Mutating a minibinder against tubulin-specific chaperone A

The starting design is a 64-residue minibinder, two helices joined by a loop, lying along the helices of tubulin-specific chaperone A from Cyanidiaceae. All structures and binding effects here are predictions and may be mistaken.

Target: MDSKLGRELRIKLGVALRTAKDLDYYEKELVTLRMRIEEERKNGSDCLRQLQDVFSETEAMIPDARFRLQRATQELEVALNKASFAGAADESDTSRAEVLLQELRTKQLVR

Starting design: SDEDEIEERIDELEDAMDIVTRAMRPARQEIIRNPEDSNRALAILRALKRIYEVLKQQLEAARS

Folding the sequences together gives this model.
């Protein structure tokens, strides 16, 4: 058994899981920020610029997170196939990778 | 091997990007919590964003 391939699978799984969570986090944060900005605008707040700056910084992260997720899942698929073919894939890692990949395809977040 | 060294470099850069990404979260939250007194947190966020972009460029170079 080649532990290198098993380690690569675990690493690529971690990157894909983390990147998927980052994208979800950014999207939810934008919703929260949009609502907060609207509230402060209605209240005539002097703080709008700061909130708008955070919104813009967060919004800019979305295309980047989508690109990184696409690459991370492509690398995960390769690592999963290599480790599985060599008999080096941990069963828990394989199951988690398959669940993640199916979930992301269902949500049309990756191809 | 050269391929192993490249993969280790990519793994290190991914870890660094994760660290920077996680560091940006409390900076954003501080601005949202206290936008009236947020100049320091915003400067921190922008500095972390610049580091993130450098790491991203290095990742692209390592993969090319």

The binder's first helix runs from basic target residues, including R18 and R68, to a nonpolar patch at target L33 and V54. Its loop rests on target C47 and L51, and its second helix faces the acidic target residues D53, E57 and D64. Each mutant is made from the incumbent, the best design so far. Below, residues belong to the binder unless marked as the target's.

1. D11->E/E36->D/K56->R keeps every charge. D11 in helix 1 touches target I11, loop residue E36 touches target C47, and K56 in helix 2 pairs with target D64. Predicted binding is unchanged, and the starting design stays. E11 reaches target R7, D36 only grazes C47, and R56 keeps the salt bridge, so the differences may be minor or cancel.

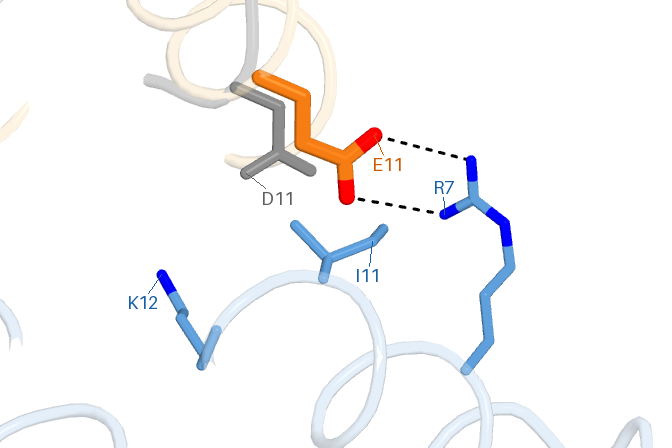
D11->E near target R7, I11 and K12, with the old side chain gray, the new one orange and target residues blue. Each close-up shows one of several predicted models, with close polar atoms joined by dashes; the text goes by what most predictions agree on, which may be fewer bonds.

2. In M17->I/R63->K, the helix 1 methionine lies against target R68, while R63, ending helix 2, sits by target R71 and E75. The score rates the mutant level with the incumbent, which remains. K63 still pairs with target E75. I17 has no steady contact, suggesting that the methionine's is dispensable.

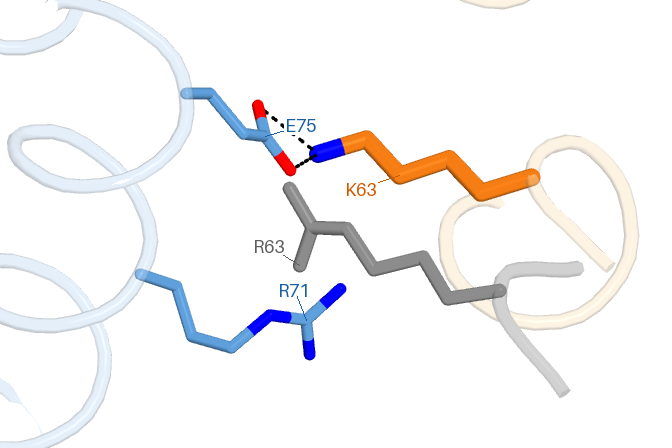
R63->K with target R71 and E75.

3. D15->N/R28->K alters helix 1, where D15 brushes target R18, and R28 lies on target Y26 and V54 while pairing with target E29. The model sees neither gain nor loss, and neither mutation is kept. N15 makes no lasting contact. K28 retains the salt bridge and trades target Y26 for a hydrogen bond to target T58, apparently an even exchange.

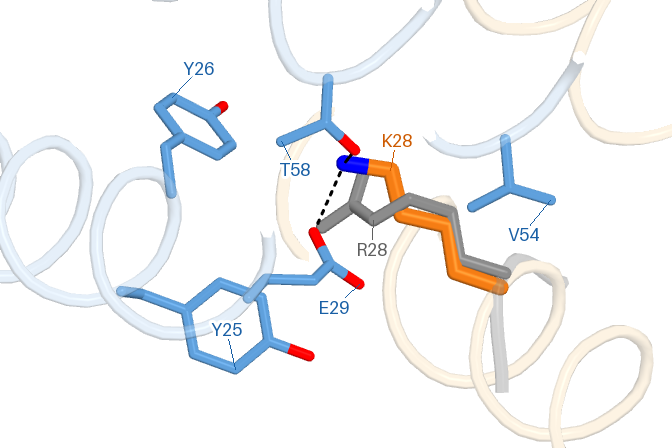
R28->K among target Y25, Y26, E29, V54 and T58.

4. R22->D/R46->K/K49->R reverses a helix 1 charge that has no steady partner and swaps the helix 2 residues paired with target D53 and E57. The result is a predicted gain, and all three mutations enter the incumbent. D22 pairs with target R18. K46 and R49 keep their salt bridges and add packing, R49 extending over target A60 and M61, which M24 now also touches. Better charge matching and closer packing could both contribute.

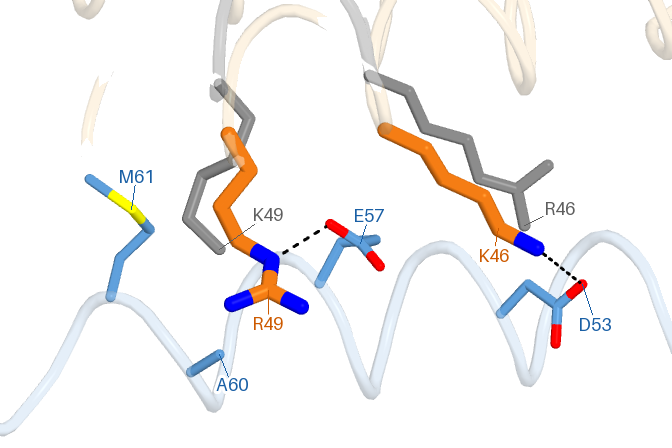
K49->R and R46->K beside target D53, E57, A60 and M61.

5. D18->N/P35->H/L45->H replaces an aspartate paired with target R18 and R68, the loop proline on target C47 and L51, and a helix 2 leucine against target E57. This mutant is less likely to bind, by the model, and is dropped. N18 hydrogen-bonds to target R18 without the salt bridges, H35 turns to target E40, and H45 stays on E57. Losing the proline's nonpolar seat is one plausible cause.

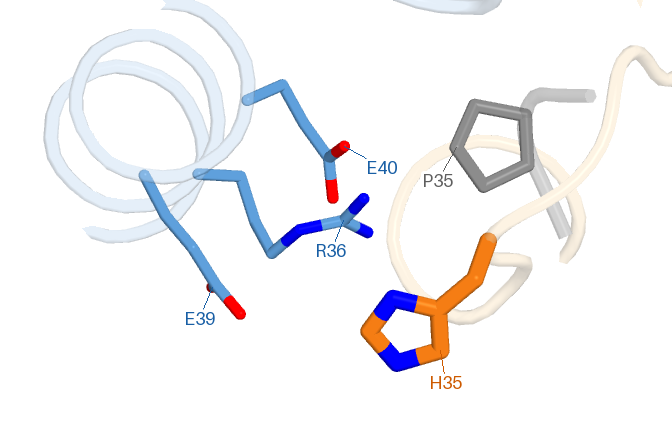
P35->H near target R36, E39 and E40, with the old binder laid onto the new pose.

6. D22->P/P35->A changes the partner of target R18 and the proline resting on target C47 and L51. A large predicted loss follows, and the incumbent stands. The model finds no reliable placement, so contacts cannot be read. Proline lacks the backbone NH that a helix needs and probably distorts helix 1, although the loop mutation may also hurt.

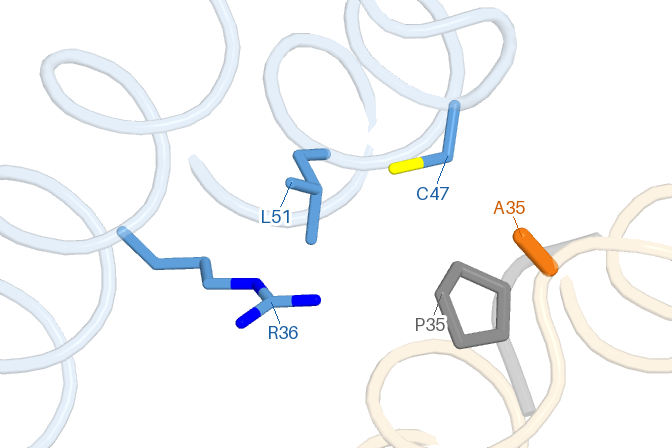
P35->A with target R36, C47 and L51.

7. L45->E/Y52->I acts on helix 2, where L45 touches target E57, and Y52 covers target M61 and hydrogen-bonds to target D64. The mutant is inferior by the score and is set aside. The binder shifts, E45 only skims target M61, and I52 loses steady contact. Glutamate is probably repelled by this acidic face, and isoleucine lacks tyrosine's reach and hydroxyl.

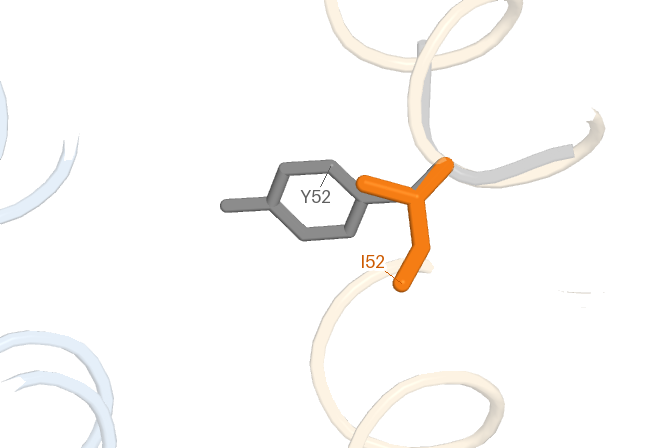
Y52->I, with the old binder laid onto the new pose and no target residue near enough to draw.

8. M17->Q/I31->F replaces helix 1 residues touching target R68 and V54, respectively. A much weaker binder is expected, so the incumbent is retained. Q17 hardly meets R68. F31 spreads over target Q50, L51 and V54, yet D22 loses its salt bridge to target R18. The bulky ring may unseat the rest of the helix, though its effect is not isolated.

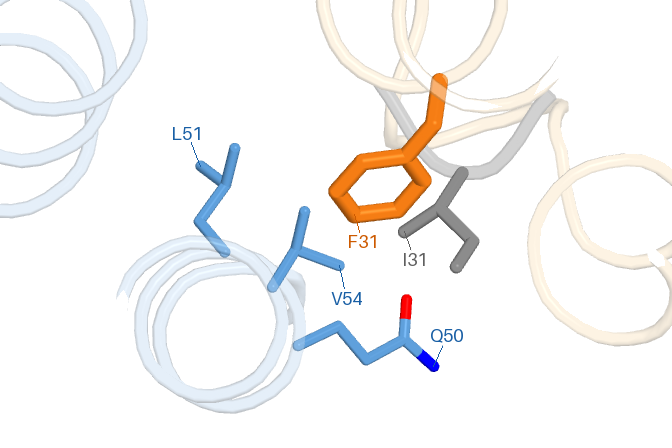
I31->F against target Q50, L51 and V54.

9. L42->M/R49->M changes the helix 2 leucine on target D53 and the arginine that spans target E57, A60 and M61. By the score the mutant is far inferior, and it goes no further. M42 makes only glancing contacts. M49 still lies on target E57 and M61 but cannot form a salt bridge. Looser packing and a missing positive partner for E57 may share the blame.

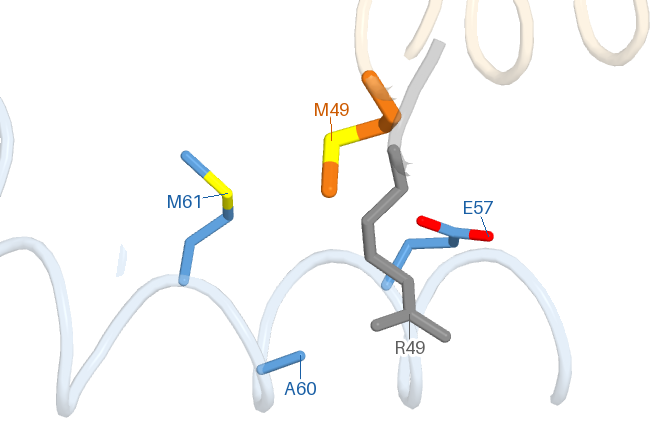
R49->M beside target E57, A60 and M61.

10. M17->H/R63->E revisits the residues against target R68 and R71. The model predicts a loss, leaving the incumbent in place. H17 hydrogen-bonds to target R68, and E63 turns a like-charge encounter with R71 into a salt bridge. D18 does lose its pairing with target R68, but the contacts offer no clear explanation.

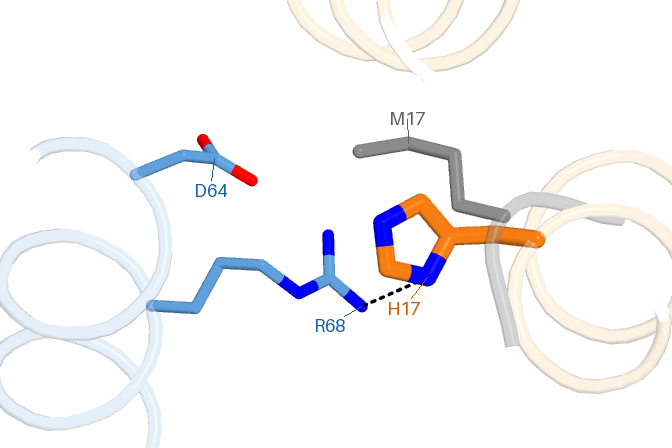
M17->H near target D64 and R68.

11. D18->W/I31->Q/R63->E replaces the aspartate between target R18 and R68, the isoleucine on target V54, and the arginine by target R71. Expected binding is about the same, and nothing is carried forward. W18 lies on target R18 and T19, Q31 still touches V54, and E63 pairs with R71. The charge of D18 thus seems replaceable, and E63 alone is an unlikely cause of the previous loss.

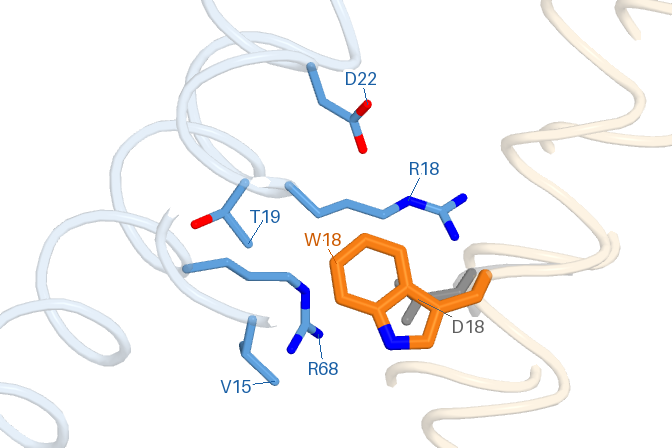
D18->W among target V15, R18, T19, D22 and R68.

12. R28->K/L45->K/R49->Y changes the partner of target E29 and two residues on target E57. The score shows a tie, so the incumbent holds. K28 keeps its salt bridge, Y49 lies on target E57 and M61, and K45 now pairs with E57. Since uncharged M49 accompanied a large predicted loss, K45 may be supplying the charge that position 49 gives up.

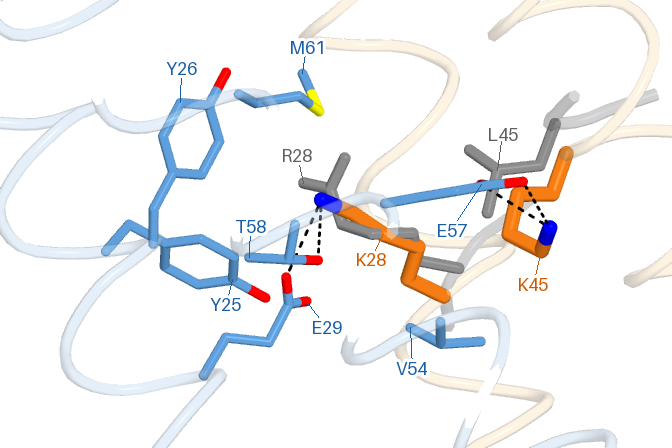
R28->K and L45->K with target Y25, Y26, E29, V54, E57, T58 and M61.

13. M24->L/P35->A/L42->K alters packing in helix 1, the loop and helix 2, against target M61, C47 and L51, and D53, respectively. The mutant is much less likely to bind, by the model, and is discarded. L24 scarcely reaches target M61, A35 keeps only target C47, and K42 merely brushes target Q50. Packing thins at every site, which probably accounts for the drop.

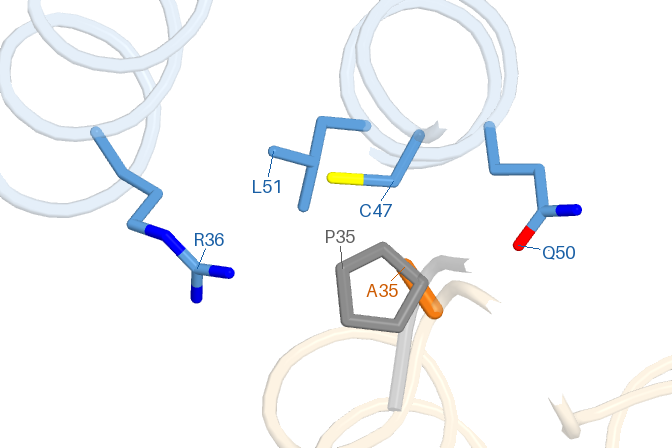
P35->A near target R36, C47, Q50 and L51.

14. A16->Q/T21->R lengthens two helix 1 side chains. A16 has no steady contact, and T21 lightly touches target R18, D22, Y26 and M61. The mutant is expected to be a stronger binder and becomes the incumbent. Q16 stays clear of the target, while R21 lies on target M61 and R68, and K56 regains its salt bridge to target D64. The arginine's long stem probably fills space that threonine left open, despite the like charge of R68.

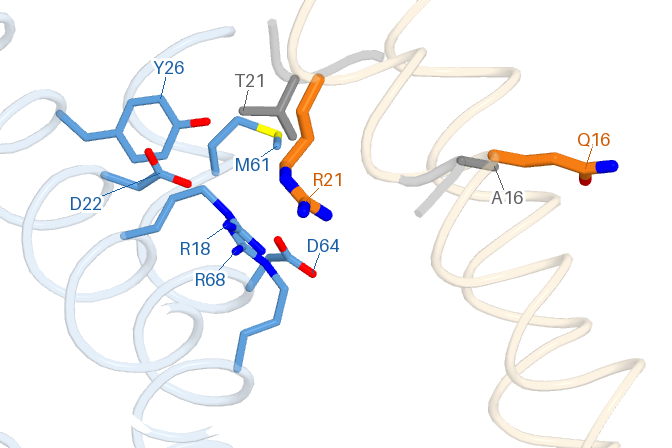
T21->R and A16->Q, with target R18, D22, Y26, M61, D64 and R68.

15. R28->K/S38->G changes the arginine on target Y26 and V54 and a serine, early in helix 2, that grazes target Q50. No predicted change results, and the incumbent is kept. K28 again engages target E29 and T58, while G38 makes no steady contact. Either basic residue appears to suit position 28.

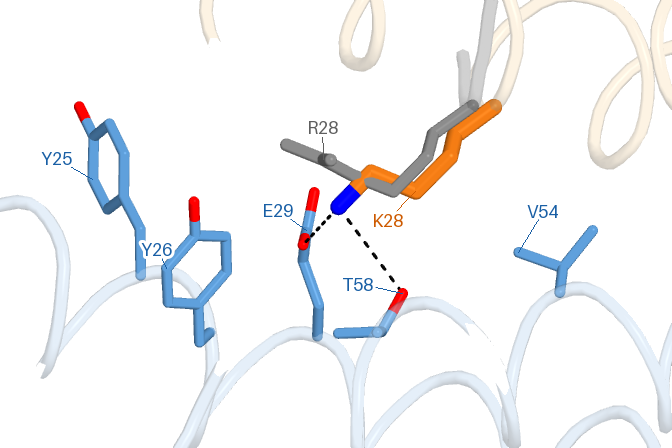
R28->K beside target Y25, Y26, E29, V54 and T58.

16. M24->A/Y52->F trims two residues that touch target M61, the tyrosine also hydrogen-bonding to target D64. The predicted loss is large, and both mutations are rejected. A24 no longer reaches the target. F52 keeps its packing but lacks the hydroxyl, and K56 loses its salt bridge to D64. A gap beside target M61, the missing hydrogen bond, or both could be responsible.

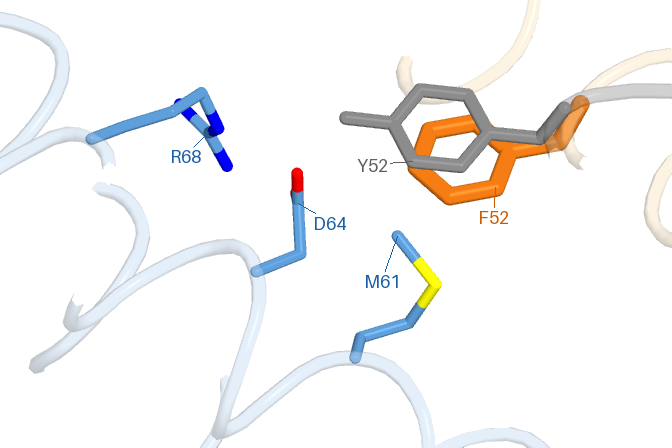
Y52->F near target M61, D64 and R68.

The best design is mutant 14, which carries A16->Q/T21->R/R22->D/R46->K/K49->R. It is far superior to the start by the score, and its interface is modelled with confidence.

Final design: SDEDEIEERIDELEDQMDIVRDAMRPARQEIIRNPEDSNRALAILKALRRIYEVLKQQLEAARS

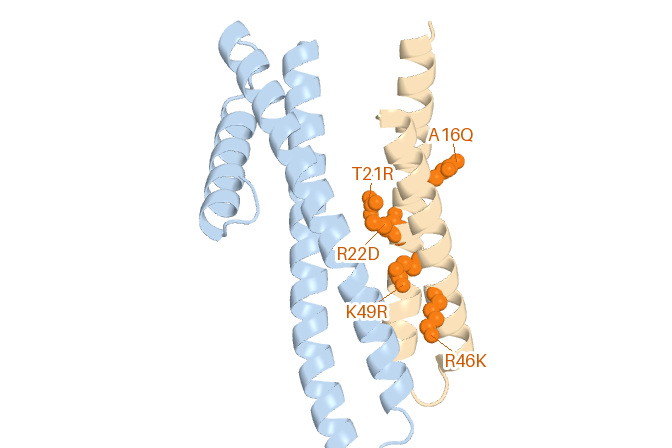
The final complex, with the target pale blue, the binder pale orange and side chains that differ from the start as orange spheres.

The predictions favor a binder that covers the target's exposed nonpolar residues and matches its acidic stripe, though mutations always came in groups and individual roles are inferred. Around target M61, they favor long side chains, R21 and M24, with Y52 also offering a hydroxyl to target D64. Target D53, E57 and D64 suit the positive charges of K46, R49 and K56, and a lysine at 45 may stand in for the charge at 49. Toward the loop, the favored residues are a medium-sized side chain at 31 on target V54, I32 on target L33, P35 on target C47 and L51, and L42 on target Q50 and D53. Position 28 accepts arginine or lysine, while 11 and 63 appear tolerant.

Every mutant that replaces M24, P35, L42 or Y52 is a predicted loss. The predictions also argue against proline within helix 1, an aromatic ring at 31, an acid at 45 and, less clearly, polar residues at 17. A new salt bridge or a wider contact does not by itself ensure a predicted gain.